# Shaping a minibinder against a nematode lectin domain

The target is a ricin B lectin domain-containing protein from Strongyloidea, a group of parasitic nematodes. The site combines helical segments near its N-terminus, a short strand, neighboring loops and the C-terminal tail.

Target sequence: MQCKNFEWYLKNIYPEAPLPYDYKSLGAIANQGTRLCLDTMGKKDGPVGIQTCHGSGGNQAWSLTGRGEIRSDDLCLSSSSLDNLVRLERCNVASSNTKHLFKYDNENKQLIHVKTRYCVTASDGKEVVVRPCNFSPDQTWALEGYMP

Starting binder, a helical design of 93 residues: SILVVKLFLISLFKLLEELEKSDDPNYARKQLAIIIRWFQYKAKNTEKFLKEAYEELKENPNMSKEDLKKIIEEIIEEMEKKLKELEEEEKNQ

All structures and binding outcomes here are computational estimates, and none has been measured.

In the starting model, the binder's first helix lies against a hydrophobic patch that includes target F6, Y9, L10, I13 and L19. Its second helix runs along target K24 to G27 and reaches the tail. Each mutant is built on and compared with the template, meaning the best design so far. Substitutions always refer to the binder.

## 1. L16R/R37Y

Consider L16R/R37Y. Does it raise, lower or preserve binding? It lowers predicted binding sharply, and the template stays.

Binder R37, on helix 2, forms a salt bridge with target E144, which an uncharged tyrosine cannot keep. Binder L16, on helix 1, has no stable contact with the target, though a charge there might disturb the binder's own packing. The mutant cannot be placed reliably on the target, and either substitution could be responsible.

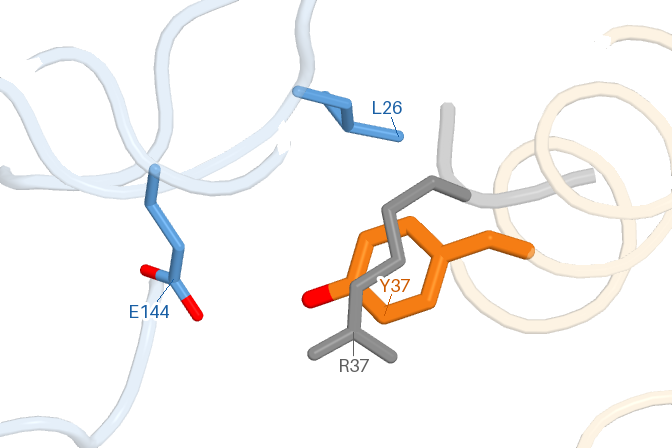
R37Y, with the old side chain in gray, the new one in orange, and target L26 and E144 in blue. Here and below, any dashes link polar atoms that lie close in one sampled model; some don't hold up in repeat predictions, and the text doesn't count them.

## 2. K6R/Y41K

Should K6R/Y41K be avoided? Yes, predicted binding drops steeply.

Binder Y41, on helix 2, rests against target L26, G27, G57 and A61 and hydrogen-bonds to target E144. A charged lysine plausibly suits that largely nonpolar surface poorly. K6R is a milder change at a helix 1 position that only grazes target W8 and I13, but its effect is not separated out, and no convincing complex emerges.

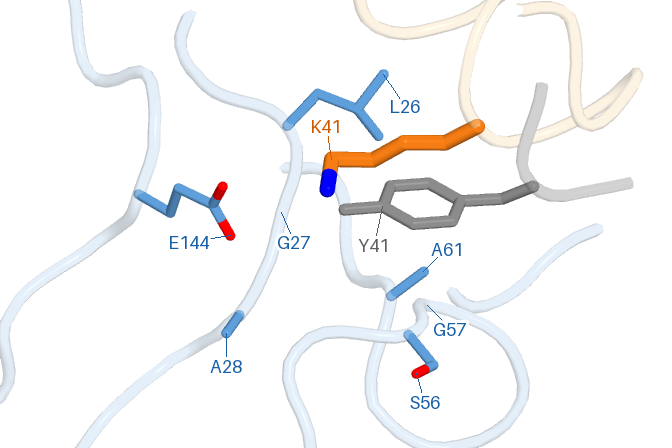
Y41K among target residues including L26, G27, G57, A61 and E144.

## 3. I35L/W38K

Would one expect I35L/W38K to bind less well than the template? Yes, far weaker binding is expected.

On helix 2, binder W38 covers target P20 and L26, while binder I35 just brushes that proline. Lysine replaces a broad aromatic face with a narrow, charged chain, which may cost hydrophobic packing. This remains an inference, since both positions change and the mutant's placement is uncertain.

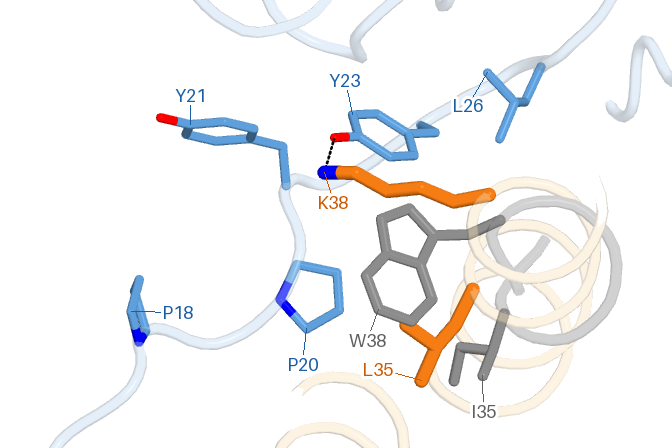
W38K and I35L beside target P18, P20, Y21, Y23 and L26.

## 4. L9F/K58W

Does L9F/K58W push affinity up or down? Neither way, the prediction suggests, so the template is unchanged.

On helix 3, tryptophan extends binder position 58's contact from target M147 to G145 and Y146 as well. On helix 1, phenylalanine loses the leucine's contact with target Y9, and binder I10, F13 and E80 also let go of that tyrosine. The gain at the tail may offset these losses.

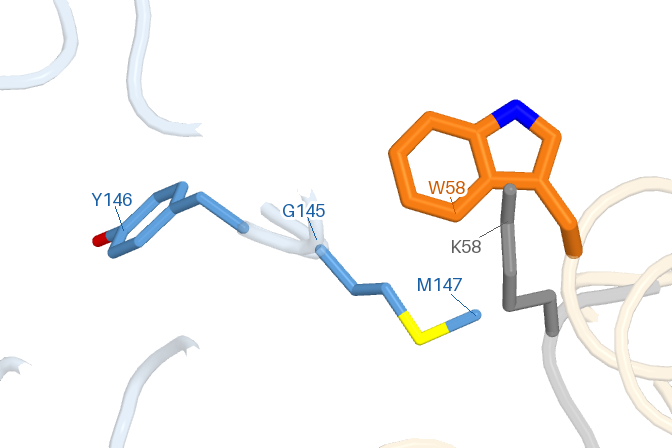
K58W next to target G145, Y146 and M147.

## 5. R37H/Y41S

Would R37H/Y41S be a gain or a loss for binding? A large predicted loss.

Histidine is shorter than arginine and mostly neutral, making it a poor salt-bridge partner for target E144. Serine is too small to cover the surface around target L26 and A61. Both changes could weaken helix 2's hold, though there is no dependable model of the complex to confirm it.

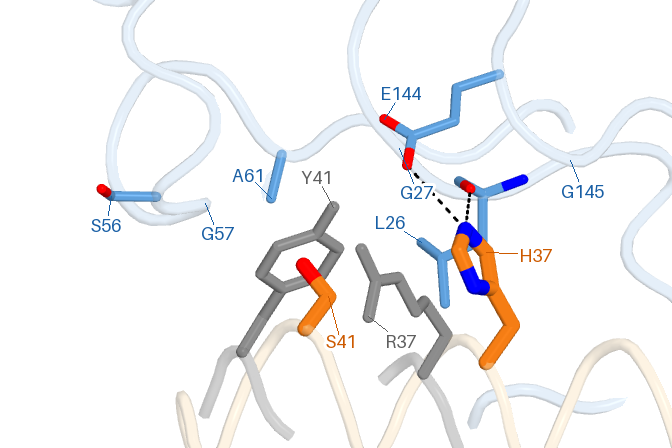
Y41S and R37H with target residues including L26, G57, A61 and E144.

## 6. R37K

Consider R37K alone. Does binding rise, fall or hold? It is predicted to rise, and this mutant becomes the template.

Lysine keeps the salt bridge to target E144 and adds packing against target L26. Its slim, flexible chain seems able to lay its carbons on the leucine while still bringing a positive charge to the glutamate. Even a conservative substitution can change the fit.

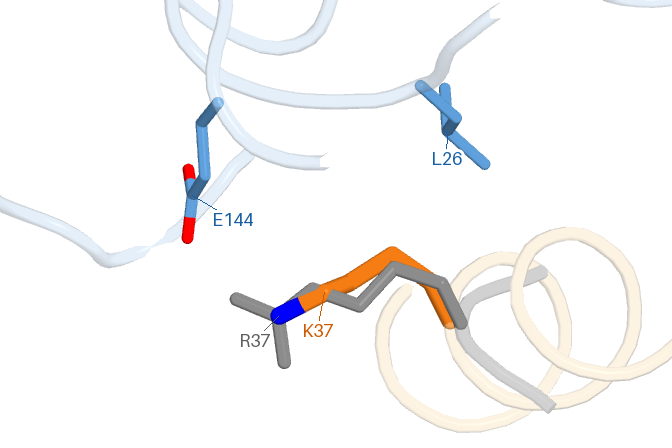
R37K with target L26 and E144.

## 7. I10V

Should I10V be avoided? Not necessarily: it is neutral in the prediction, though it is not adopted here.

In the template, binder I10 on helix 1 touches target I13, Y14 and L19. Valine, one carbon smaller, retains only target I13. The lost contacts apparently matter little, suggesting that a smaller branched hydrophobe is enough.

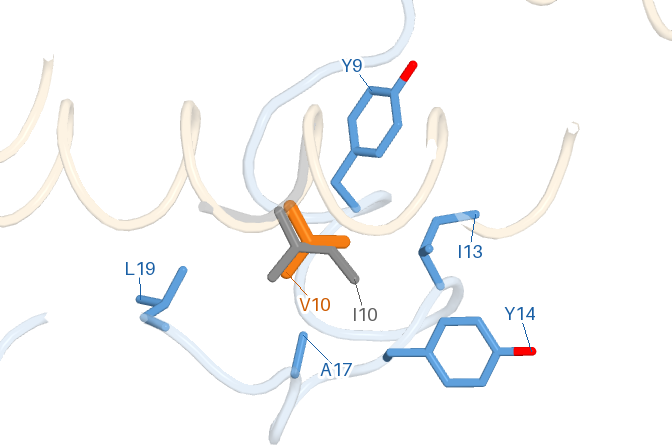
I10V facing target Y9, I13, Y14, A17 and L19.

## 8. R29S

Would one anticipate weaker binding from R29S? Yes, it is predicted to bind less well than the template.

Binder R29, on helix 2, leans on target M147, a contact the short serine does not maintain. The binder shifts: its K6 and I10 meet target F6, and its I34 meets target M147. Meanwhile, binder I10 leaves target I13, binder F13 leaves target Y9, and binder K30 loses its hydrogen bond to the target M147 backbone. Arginine may help hold this template in position.

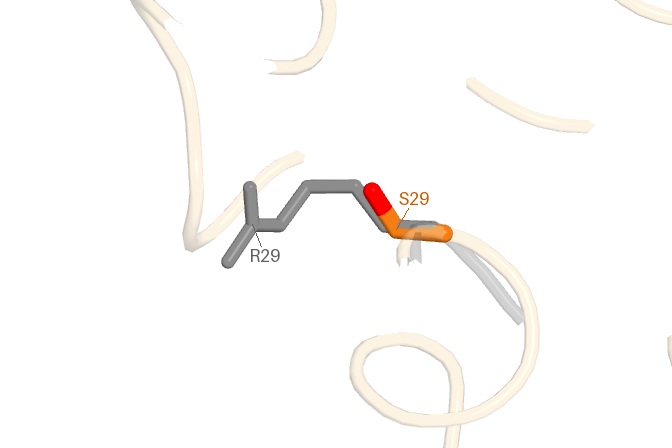
R29S, with the old binder laid onto the new pose and no target residue near enough to draw.

## 9. I34Y

Which way does I34Y move affinity? Down, according to the prediction.

Binder I34, in the middle of helix 2, sits against target Y23, K24 and S25. Tyrosine keeps the flanking contacts but loses target K24. Its rigid ring probably fits less comfortably against the start of the strand than an aliphatic chain does.

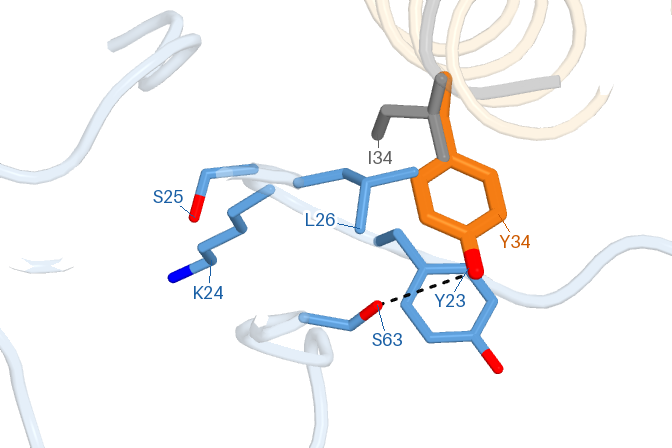
I34Y beside target Y23, K24, S25, L26 and S63.

## 10. R29M/E80Q

Is R29M/E80Q a gain or a loss? A loss in predicted binding.

Methionine fails to keep binder R29's contact with target M147, so length alone seems insufficient. Binder position 80, on helix 4, has no lasting target contact before or after. The binder shifts, gaining hydrogen bonds to the backbone of target D22 and L26 but losing the same contacts with target I13, Y9 and M147 as in R29S. That resemblance points toward position 29 without clearing E80Q.

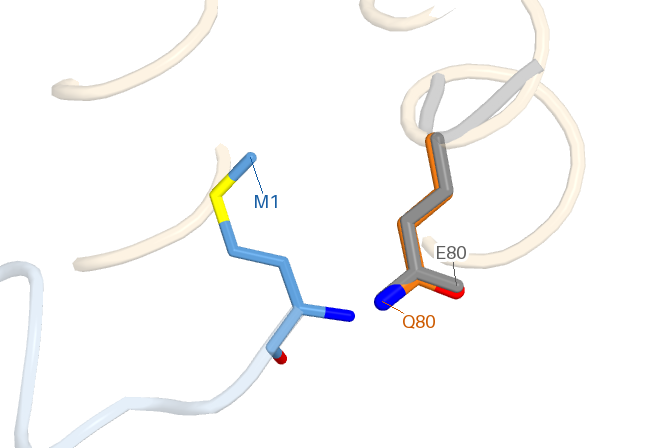
E80Q and target M1, with the old binder laid onto the new pose.

## 11. K30Y/Y41L

Take K30Y/Y41L. Does it raise, lower or preserve binding? It greatly lowers computed binding.

Binder K30, on helix 2, lies against target M147 and hydrogen-bonds to the backbone of target M147 and P148. A stiff tyrosine may struggle to reproduce that arrangement, while leucine at binder position 41 offers less reach toward the target strand and loop. With no trustworthy bound structure, the blame cannot be divided.

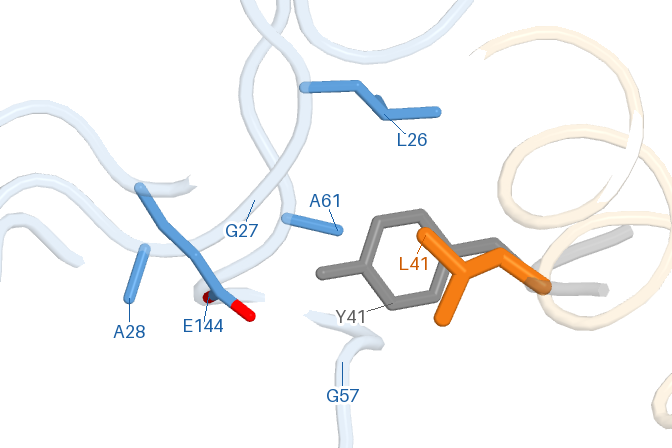
Y41L among target L26, G27, A28, G57, A61 and E144.

## 12. K30M/Y41M

Is K30M/Y41M a pair to avoid? Yes, modelled binding falls a long way.

Binder M30 still touches target M147, but its side chain cannot donate lysine's hydrogen bonds to the tail. Binder M41 keeps target L26 and A61 while losing G27 and G57. New contacts elsewhere, including binder I10 with target F6, evidently do not compensate. The lost tail bonds are a plausible cause, although neither substitution is isolated.

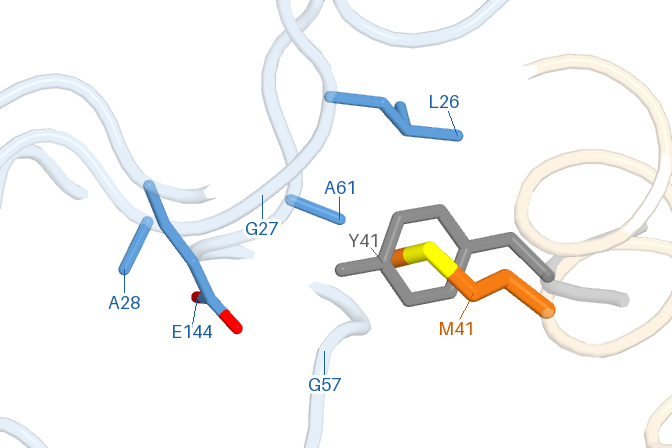
Y41M with target L26, G27, A28, G57, A61 and E144.

## 13. Q31K

Would one expect Q31K to bind less well than the template? No, better binding is expected, and Q31K joins R37K in the template.

On helix 2, binder Q31 only skims target Y21, D22 and Y23. Lysine packs against target Y21 and M147 and hydrogen-bonds to that tyrosine's backbone. Binder S11 also gains packing and a backbone hydrogen bond at target Y21. Binder F13 trades target Y9 for C3, and binder K30 gives up its tail hydrogen bonds, but the closer hold on target Y21 appears to outweigh the losses.

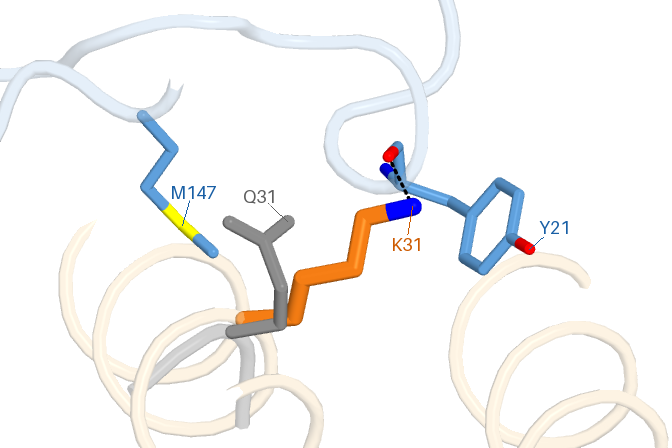
Q31K with target Y21 and M147, the old binder laid onto the new pose.

## 14. I10V/K30R

Does I10V/K30R push affinity up or down? Up, in the prediction, and both substitutions are carried forward.

Arginine keeps binder position 30 against target M147 and adds a hydrogen bond to the target Y146 backbone, a job suited to its long reach and guanidinium group. Binder V10 retains target L10 and L19 but drops Y9. Since I10V was neutral earlier, K30R is the likelier contributor, though that comparison used a different template.

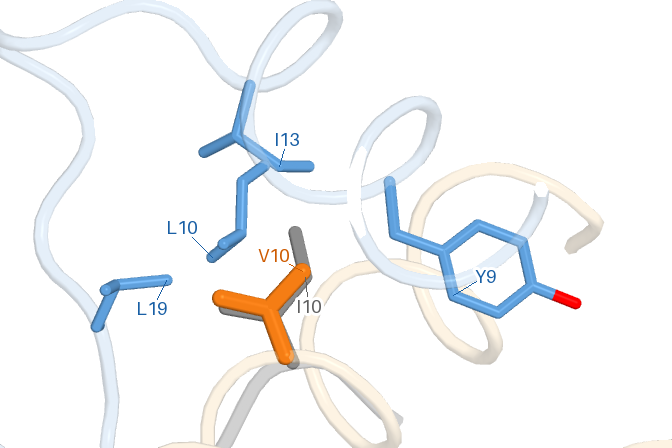
I10V beside target Y9, L10, I13 and L19.

## 15. Y27G/K42Q

Would Y27G/K42Q be a gain or a loss? A heavy loss is predicted.

Binder Y27 rests on target M147 and hydrogen-bonds to the target P148 backbone. Further along helix 2, binder K42 forms a salt bridge with target D73. The substitutions erase these contacts, and glycine may also loosen the helix. The binder moves, its R29 and R30 finding new tail contacts while helix 1 loses contacts with target L19, P20 and Y21. Either original residue, or both, may be an anchor.

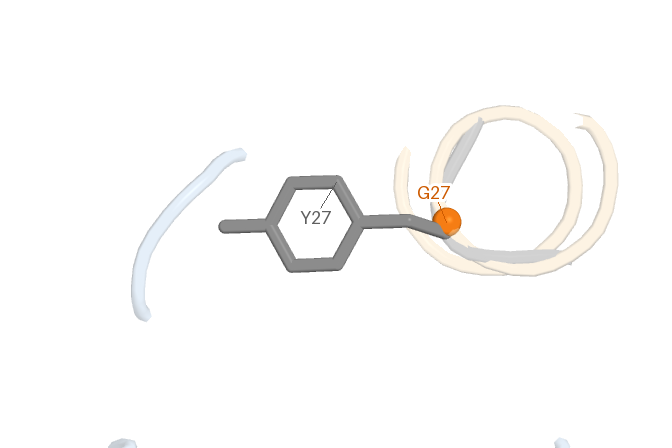
Y27G, with the old binder laid onto the new pose and no target residue within drawing range.

## 16. L7V/K14L

Consider L7V/K14L. Does binding rise, fall or hold? Predicted binding rises, and both substitutions enter the template.

On helix 1, binder L7 makes only glancing contact with target L19 and P20, whereas valine settles against the proline. Binder L14 gives up the lysine's contact with target L19 but stays on Y21, and binder I34 gains target Y23. Compact nonpolar side chains may suit these proline and tyrosine rings, though the credit belongs to the pair.

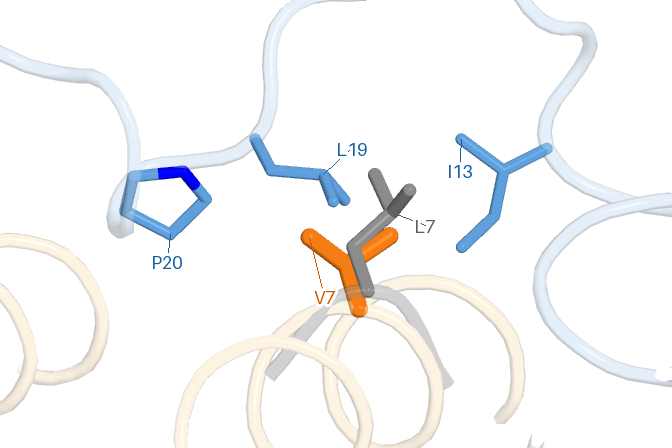
L7V near target I13, L19 and P20.

## 17. I34M

Should I34M be avoided? Not necessarily, as predicted binding is about the same. The template keeps isoleucine.

Methionine preserves contacts with target Y23, S25 and M147 and also reaches L26, with no evident benefit. Together with I34Y, this suggests that the position accepts a flexible aliphatic chain more readily than a bulky ring.

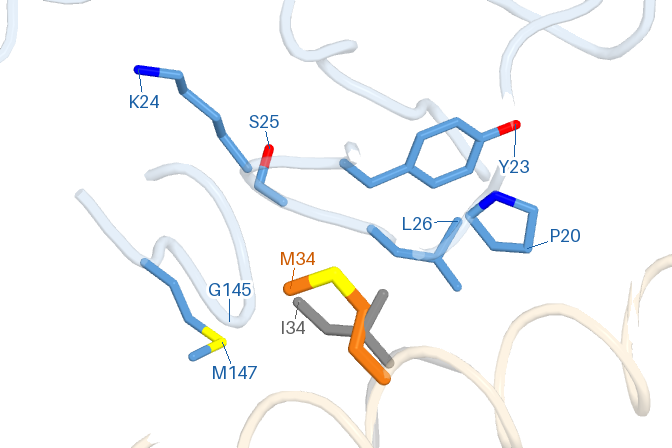
I34M among target residues including Y23, S25, L26 and M147.

## 18. F13Y/Y41M

Would one anticipate weaker binding from F13Y/Y41M? No, comparable binding is predicted, and the template stands.

Binder F13 hardly reaches target F6, and its tyrosine replacement contacts target C3. Binder M41 holds target L26 but releases G57 and A61. The ring at binder position 41 is therefore dispensable in this setting, perhaps because F13Y compensates or because the contacts around target Y21 now bear more of the load.

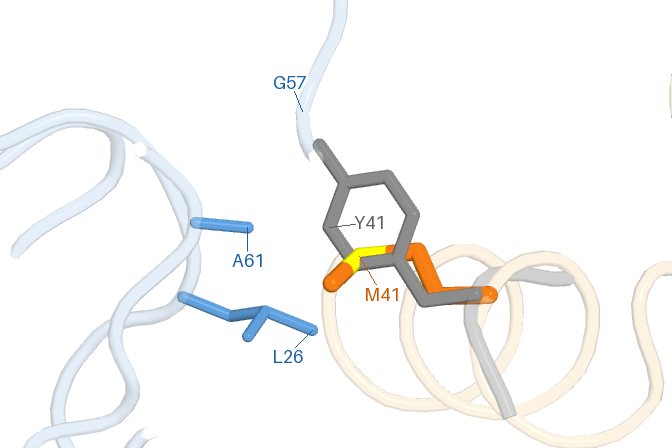
Y41M beside target L26, G57 and A61.

## What this target wants from a binder

The best design is mutant 16, which carries L7V/I10V/K14L/K30R/Q31K/R37K. It is predicted to bind far better than the starting design, with a confidently modelled interface.

Final sequence: SILVVKVFLVSLFLLLEELEKSDDPNYARRKLAIIIKWFQYKAKNTEKFLKEAYEELKENPNMSKEDLKKIIEEIIEEMEKKLKELEEEEKNQ

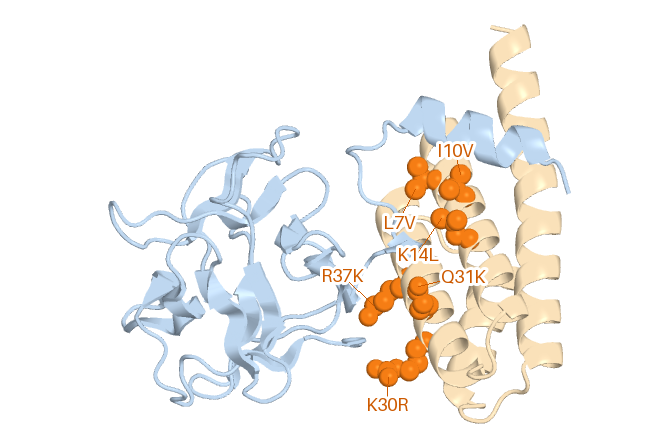
The whole final complex, with the target in pale blue, the binder in pale orange and side chains that differ from the start as orange spheres.

The predictions favor a binder that surrounds target P20 and Y21. Binder V7, L14, L15, I35 and W38 supply nonpolar packing there, while binder S11 and K31 hydrogen-bond to the tyrosine's backbone and binder E18 to its side chain. A small hydrophobe at binder position 10 suffices for target F6, L10 and L19.

Along helix 2, they favor long, positive side chains that both pack and hydrogen-bond. Lysine at binder positions 31 and 37 has the clearest support, since each helps as a single substitution, the latter engaging target L26 and E144. Binder Y27 and R30 hold the target's tail, binder K42 pairs with target D73, and an aliphatic residue at binder position 34 meets the strand. Binder position 41 covers target L26 with tyrosine, although methionine is tolerated in one pairing.

The predictions argue against tyrosine at binder position 34 and against replacing binder R29, even though it has no steady target contact in the final model. The largest predicted losses come from paired substitutions that remove helix 2's positive charges or aromatic side chains, so those residues deserve caution even where their individual contributions are unresolved.